Designing a minibinder against a DUF2693 domain-containing protein

How does a small protein cover a surface that is part oil and part salt? This site on a DUF2693 domain-containing protein is largely helical, with leucine, methionine and tryptophan lying among polar and positively charged side chains. Burying hydrocarbon generally pays, while stripping water from a polar group costs energy unless it finds a partner.

Target sequence: MAIENRNQLSEIMNLAWQMVKRNGYTMSEALKVAWTNIKLLALLQKKIVEFYFKKTDGTLRQAFGTLKEGLIGEVKGTGRNLNDNLQVYWDTEKEEYRCFKKCNLVRFSK

Starting binder, 63 residues: PSAREREILRAAEEFARFLVVEMGISPSNYEDAKRVLEANRDRFGGEMIDRILEALERILREQ

Here is the predicted structure of the unmutated complex.
Amino acid sequence: MAIENRNQLSEIMNLAWQMVKRNGYTMSEALKVAWTNIKLLALLQKKIVEFYFKKTDGTLRQAFGTLKEGLIGEVKGTGRNLNDNLQVYWDTEKEEYRCFKKCNLVRFSK
Amino acid sequence: PSAREREILRAAEEFARFLVVEMGISPSNYEDAKRVLEANRDRFGGEMIDRILEALERILREQ
């Protein structure tokens, strides 16, 4: 049974729809950005990932982050997203949890 | 076809290939994937969903 694949597809569709509805993305743009987010999330569970997102002022931010147990500091909570629009990550350079808007994700290194 | 229609076809093809190659959609789980896509018809419009399903079915048939 591909339950994980079905759950991921549902999440991609939900995330893409929020981008169309709230961020003015075309369907094509939203689907691409949504799947990029889902792939990044999967990698964040496994290792430190180099990724890039747009900040609110339009500039590009490079980040090195992870959600892998054993690489994160001990803090209250789980480090999971607090709402559907934000991705939380442990910033390895700043040594703290930070977040970015999922609609602003540009790319990542595998 | 308009620029919009061409973009829909391209996006649907790219997304369908992503579903097969990256997410592992196959004949064994296709019906679950189709159910999810159909549930989103009102959001994305039938044209986008139809094109994704058509591409997906074609890609799976070719395997």
């Amino acid at each position: 049974m591909a339950i994980e694949n079905r759950n991921q597809l549902s999440e991609i569709m939900n995330l893409a729809w929020q981008m169309v509805k709230r961020n003015g993305y075309t369907m094509s743009e939203a689907l691409k950005v949504a799947w990029t987010n889902i792939k990044l999330l999967a990698l964040l569970q496994k290792k430190i990932v180099e990724f890039y997102f747009k900040k609110t002022d339009g500039t590009l931010r490079q980040a090195f982050g992870t959600l892998k147990e054993g690489l994160i500091g001990e803090v209250k909570g789980t480090g999971r997203n607090l709402n559907d629009n934000l991705q939380v990550y442990w910033d390895t350079e700043k040594e703290e949890y930070r977040c970015f808007k999922k609609c602003n994700l540009v790319r990542f290194s595998k | 076809p308009s620029a919009r229609e061409r973009e829909i076809l391209r996006a649907a093809e790219e997304f369908a290939r992503f579903l097969v190659v990256e997410m592992g959609i196959s004949p064994s789980n296709y019906e679950d994937a189709k159910r999810v896509l159909e549930a989103n018809r009102d959001r994305f419009g039938g044209e986008m969903i139809d094109r994704i399903l058509e591409a997906l079915e074609r890609i799976l048939r070719e395997q």

All structures and outcomes here are computed, not measured, with each effect judged by comparing modelled interfaces. Each mutant is made from the best design so far and compared with it, and mutations carry forward only where stated.

Q: Binder Phe18, in helix 1, rests against target Ile12, Trp35 and Lys39. What does p.Phe18Trp do?

A: Predicted affinity is about the same. The larger ring meets the same partners, so its extra surface seems to add little.

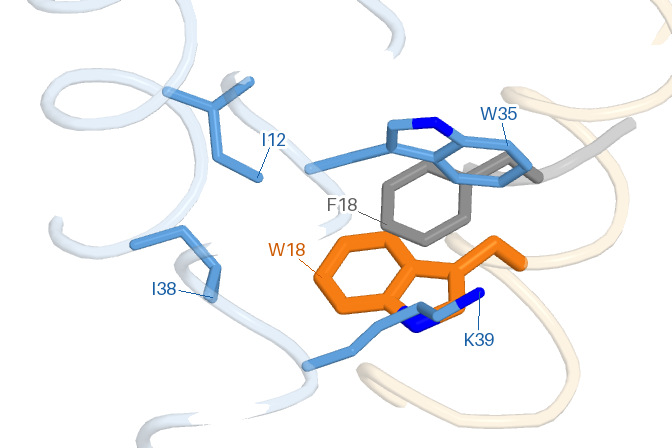
The p.Phe18Trp site, with the old side chain gray, the new one orange, and target Ile12, Trp35, Ile38 and Lys39 blue. Only one of the repeated predictions is pictured each time, with dashes for its possible hydrogen bonds; the description keeps to bonds found in a majority of the models.

Q: In helix 2, binder Asn40 lies against target Met13. What follows from p.Asn40Phe?

A: Predicted affinity is higher, and Phe40 is kept. The ring covers target Met13 and Asn14, although binder Arg43 loses its hydrogen bond to the latter. An aromatic face probably suits the greasy methionine better than an amide does.

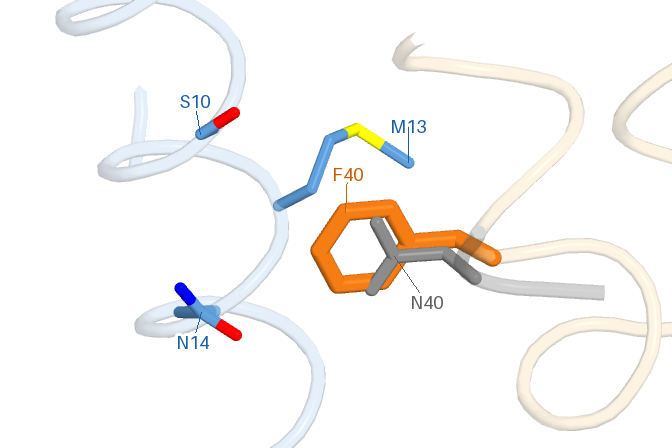
Mutation p.Asn40Phe beside target Ser10, Met13 and Asn14.

Q: Binder Asn29 grazes target Asn5, while binder Phe40 covers target Met13 and Asn14. How do p.Asn29Asp and p.Phe40Leu fare together?

A: The pair gives much lower predicted affinity. Asp29 hydrogen-bonds to the backbone of target Met1, and Leu40 retains only target Met13. Losing the ring may matter, but the two effects cannot be separated.

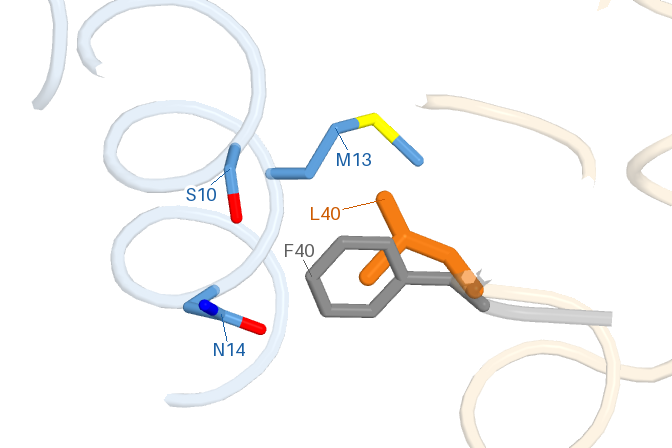
Mutation p.Phe40Leu near target Ser10, Met13 and Asn14, with the old binder overlaid on the new pose.

Q: Binder Val36, in helix 2, nestles among target Arg6, Leu9 and Ser10. What about p.Val36Asp?

A: Predicted affinity is lower. Asp36 forms a salt bridge with target Arg6, but binder Asp32 loses its own, and the valine's packing disappears. The mutant apparently gives up a snug fit merely to exchange ion pairs.

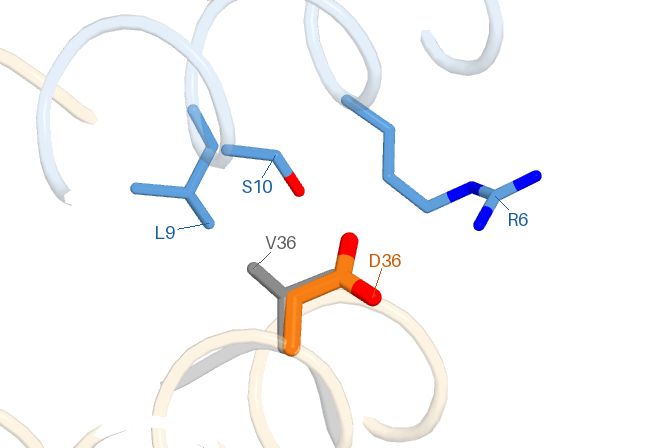
Mutation p.Val36Asp among target Arg6, Leu9 and Ser10.

Q: Binder Ile49, in helix 3, only brushes target Met13. What if p.Ile49Tyr accompanies p.Val36Asp?

A: Now predicted affinity is far lower, and no reliable pose emerges. Since Asp36 alone costs less, the bulky tyrosine probably adds harm, perhaps by crowding the binder's core.

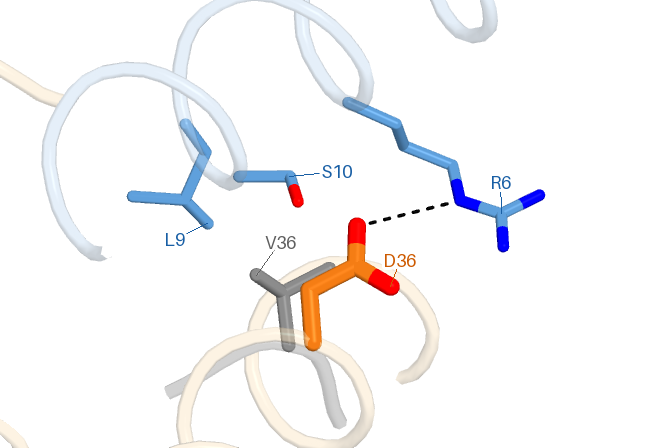
The double mutant's p.Val36Asp site, with target Arg6, Leu9 and Ser10.

Q: Binder Arg43, in helix 2, leans on target Trp17. How does p.Arg43Gln compare?

A: There is little change in predicted affinity. Glutamine leans on the same ring, suggesting that this contact needs no positive charge.

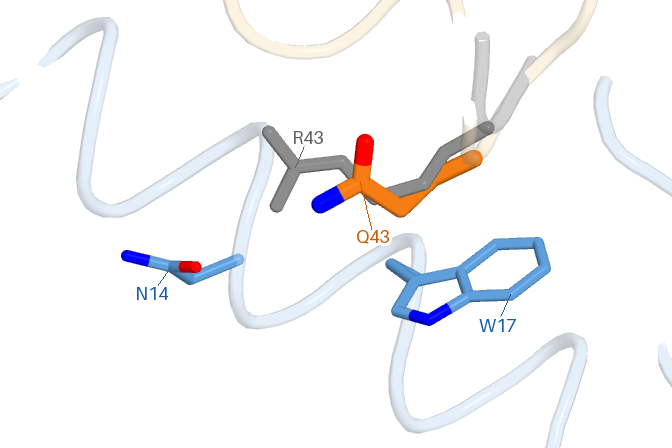
Mutation p.Arg43Gln beside target Asn14 and Trp17.

Q: From helix 1, binder Phe15 reaches target Leu9, Ile12, Met13, Leu31 and Trp35. What happens with p.Phe15Tyr?

A: This mutant has lower predicted affinity. Tyrosine loses target Leu9 while keeping the other partners. Its hydroxyl is probably costly to bury in such oily surroundings.

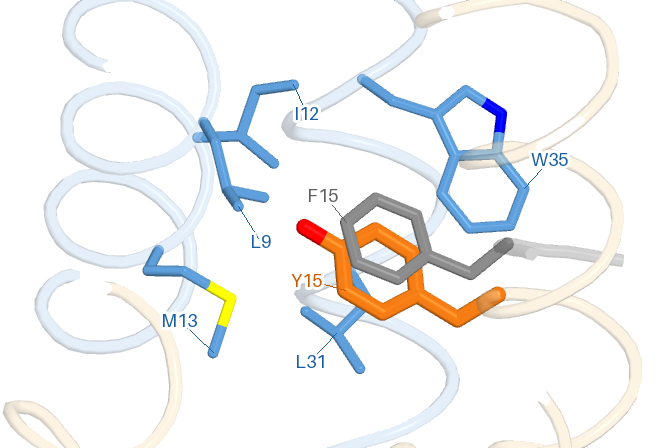
Mutation p.Phe15Tyr among target Leu9, Ile12, Met13, Leu31 and Trp35.

Q: Return to binder Ile49 and its glancing contact with target Met13. What does p.Ile49Pro bring?

A: Predicted affinity is much lower, with no trustworthy pose to inspect. Proline lacks the backbone hydrogen that a helix uses, so it plausibly disrupts helix 3.

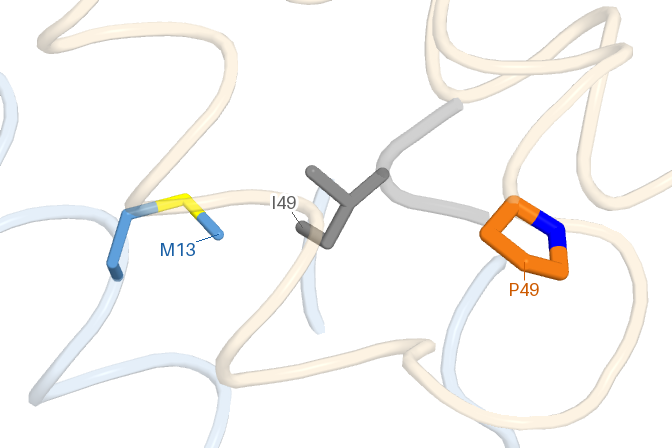
Mutation p.Ile49Pro near target Met13, with the mutant overlaid on the earlier design's pose.

Q: Binder Phe40 still covers target Met13 and Asn14. What is the effect of p.Phe40Asp?

A: The result is far lower predicted affinity. Asp40 hydrogen-bonds to target Ser10, the ring's contacts vanish, and the binder shifts. A carboxylate is probably a poor cover for methionine.

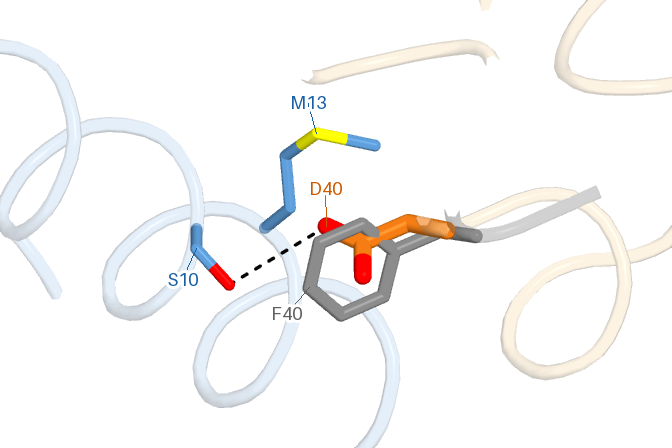
Mutation p.Phe40Asp near target Ser10 and Met13, with the old binder overlaid on the new pose.

Q: Consider binder Phe18 again, against target Ile12, Trp35 and Lys39. Where does p.Phe18Ala leave us?

A: Predicted affinity stays roughly level. Alanine keeps only target Trp35, but binder Leu19, Glu22 and Met23 now touch that tryptophan too, which may compensate for the missing ring.

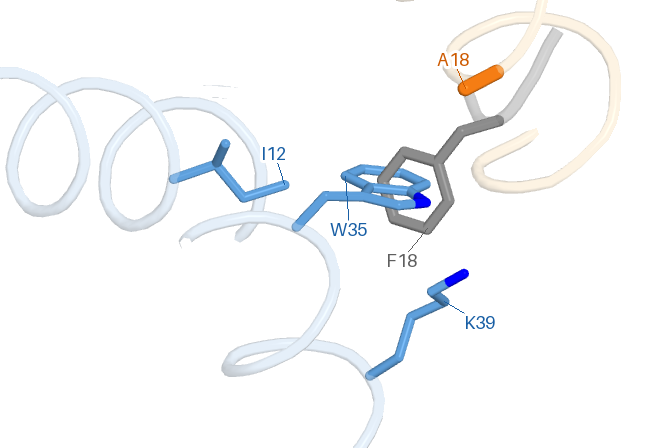
Mutation p.Phe18Ala beside target Ile12, Trp35 and Lys39.

Q: And p.Phe40Ser, replacing the binder's ring over target Met13 and Asn14?

A: Predicted affinity comes out lower. Serine still touches target Met13, and binder Arg43 regains its hydrogen bond to target Asn14. Neither seems to make up for a broad nonpolar face.

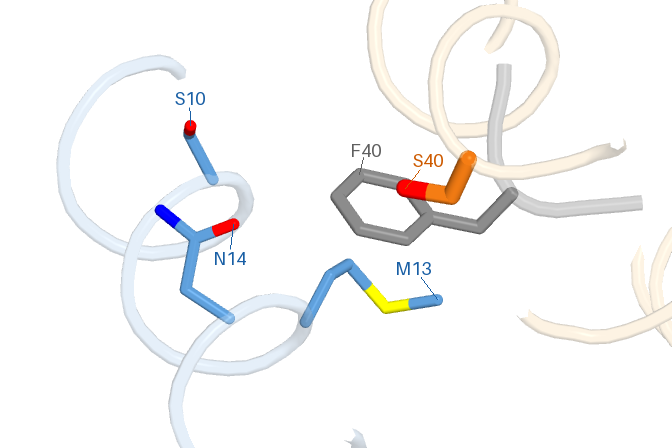
Mutation p.Phe40Ser beside target Ser10, Met13 and Asn14.

Q: Binder Ala11, in helix 1, sits against target Ser28. What comes of p.Ala11Ser?

A: Predicted affinity is essentially unchanged. Serine holds the same contact and gains no hydrogen bond to the target, so either small side chain appears to fit.

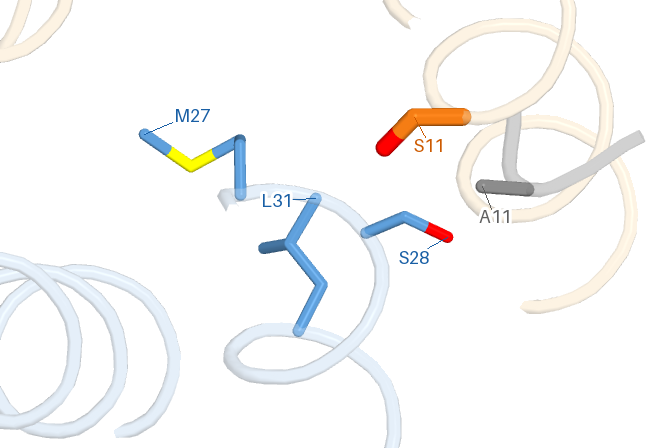
Mutation p.Ala11Ser near target Met27, Ser28 and Leu31.

Q: Binder Ala33, in helix 2, scarcely reaches target Leu9, and binder Ile52, in helix 3, skims target Leu31. What do p.Ala33Met and p.Ile52Leu do?

A: Together they lower predicted affinity. Met33 meets target Asn5, Arg6 and Leu9, while Leu52 has no lasting target contact. Binder Glu14 and Phe15 lose target Trp35, and binder Met48 loses target Leu31. Those losses may outweigh the gain, though neither mutation can be singled out.

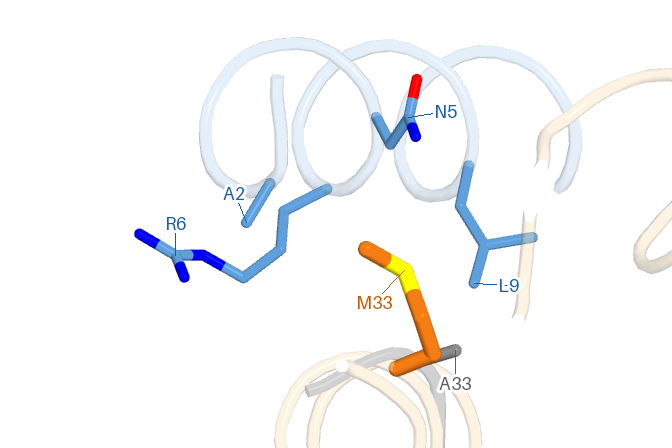
Mutation p.Ala33Met among target Ala2, Asn5, Arg6 and Leu9.

Q: Binder Phe18 remains against target Ile12, Trp35 and Lys39. How does p.Phe18Arg fare?

A: Predicted affinity is higher, and Arg18 joins Phe40 in the best design so far. Arginine touches only target Trp35, but binder Leu19 and Glu22 also settle against that ring, with Glu22 hydrogen-bonding to it. The benefit may come from this rearrangement of neighbours.

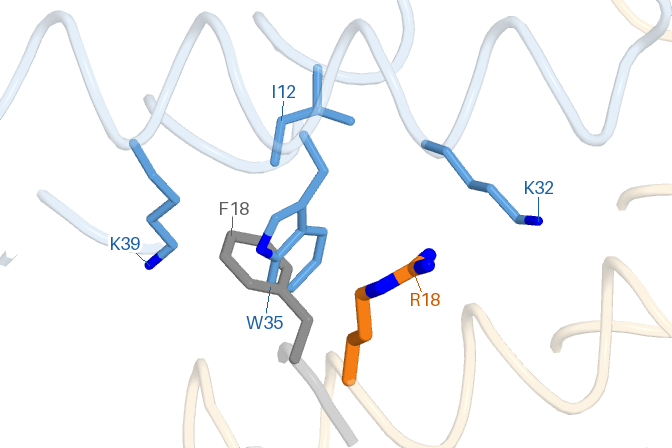
Mutation p.Phe18Arg among target Ile12, Lys32, Trp35 and Lys39.

Q: Binder Asn29, in helix 2, now rests on target Met1. What about p.Asn29Glu?

A: This mutant has higher predicted affinity, so Glu29 carries forward. It keeps target Met1, which binder Ile25, in a loop, now touches as well. The acid might complement the target's positive amino terminus, but the contacts do not establish that.

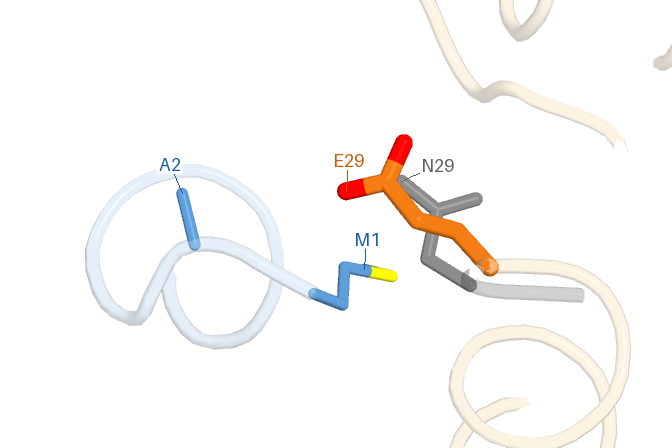
Mutation p.Asn29Glu beside target Met1 and Ala2.

Q: Binder Arg18 lies on target Trp35. What follows from p.Arg18Ile?

A: Predicted affinity hardly moves, and Arg18 stays. Isoleucine also touches target Trp35. Elsewhere, gains and losses seem to cancel: binder Glu22, for example, gains a salt bridge to target Lys39, while binder Phe15 and Leu19 lose the tryptophan. Positive charge at position 18 appears dispensable.

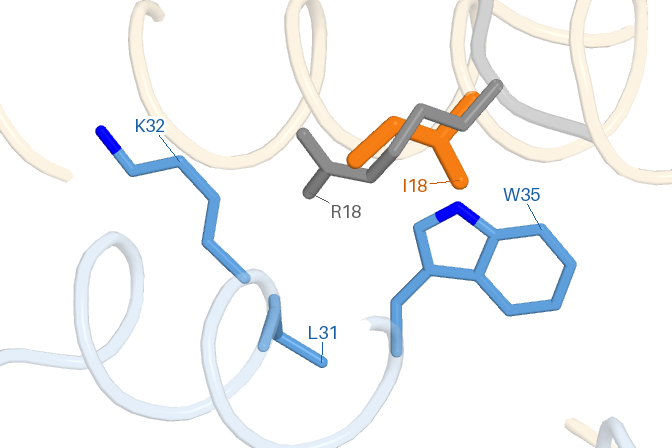
Mutation p.Arg18Ile near target Leu31, Lys32 and Trp35.

Q: Binder Glu7, in helix 1, now has no stable target partner, while binder Phe15 contacts target Leu9, Ile12, Met13, Leu31 and Trp35. What happens with p.Glu7Asp plus p.Phe15Leu?

A: The pair gives higher predicted affinity, and both are kept. Asp7 fits against target Thr26 and Met27 and hydrogen-bonds to the backbone of target Met27 and Ser28. Leu15 retains only target Leu31 and Trp35. The short carboxylate plausibly caps the start of a target helix, where backbone amides lack partners, but neither mutation is tested alone.

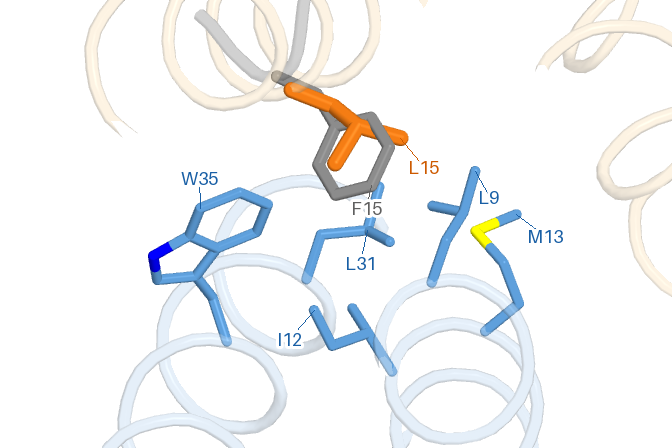
Mutation p.Phe15Leu among target Leu9, Ile12, Met13, Leu31 and Trp35.

Q: Binder Glu14, in helix 1, hydrogen-bonds to target Ser28. What does p.Glu14Leu do?

A: Predicted affinity is much the same, so Glu14 remains. Leucine lies against target Leu31 and Lys32, apparently an even trade of hydrogen bonding for packing.

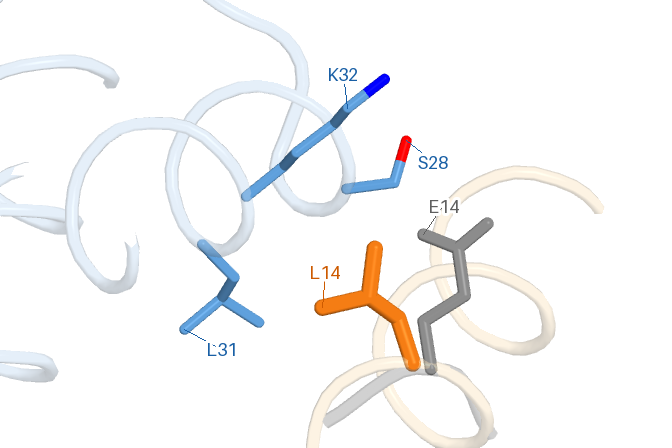
Mutation p.Glu14Leu beside target Ser28, Leu31 and Lys32.

The best design overall carries p.Glu7Asp, p.Phe15Leu, p.Phe18Arg, p.Asn29Glu and p.Asn40Phe. Its predicted affinity is far higher than the starting binder's, and its interface is modelled with confidence.

Final sequence: PSARERDILRAAEELARRLVVEMGISPSEYEDAKRVLEAFRDRFGGEMIDRILEALERILREQ

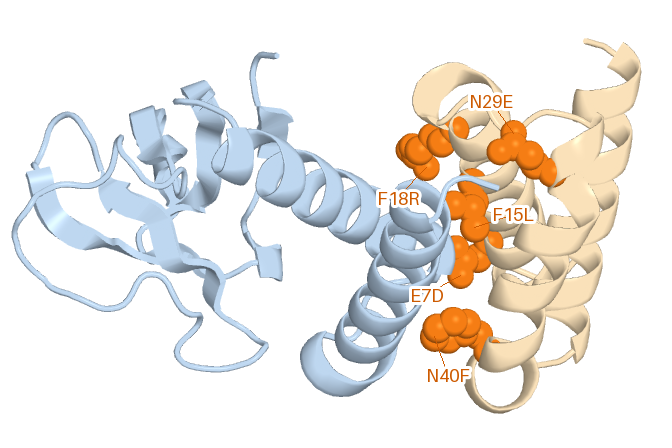
The final complex, with the target pale blue, the binder pale orange, and side chains that differ from the start as orange spheres.

What, then, does this target want? On binder helix 2, the predictions favor nonpolar cover: an aromatic ring at position 40 over target Met13 and Asn14, and valine at 36 against target Arg6, Leu9 and Ser10. Binder Leu37 and Phe44 extend that surface, though neither is varied. Glutamate is preferred to asparagine at binder position 29, beside target Met1.

On binder helix 1, they favor Asp7 together with Leu15, the former meeting the backbone of target Met27 and Ser28, the latter target Leu31 and Trp35. Arginine or isoleucine serves at binder position 18, among neighbours that surround that tryptophan. Binder positions 11, 14 and 43 tolerate the alternatives tried.

The predictions argue against small polar or acidic side chains at binder position 40, aspartate at 36 and tyrosine at 15. They also disfavor proline, and probably tyrosine, at binder position 49, which hardly meets the target but may support the fold behind the interface.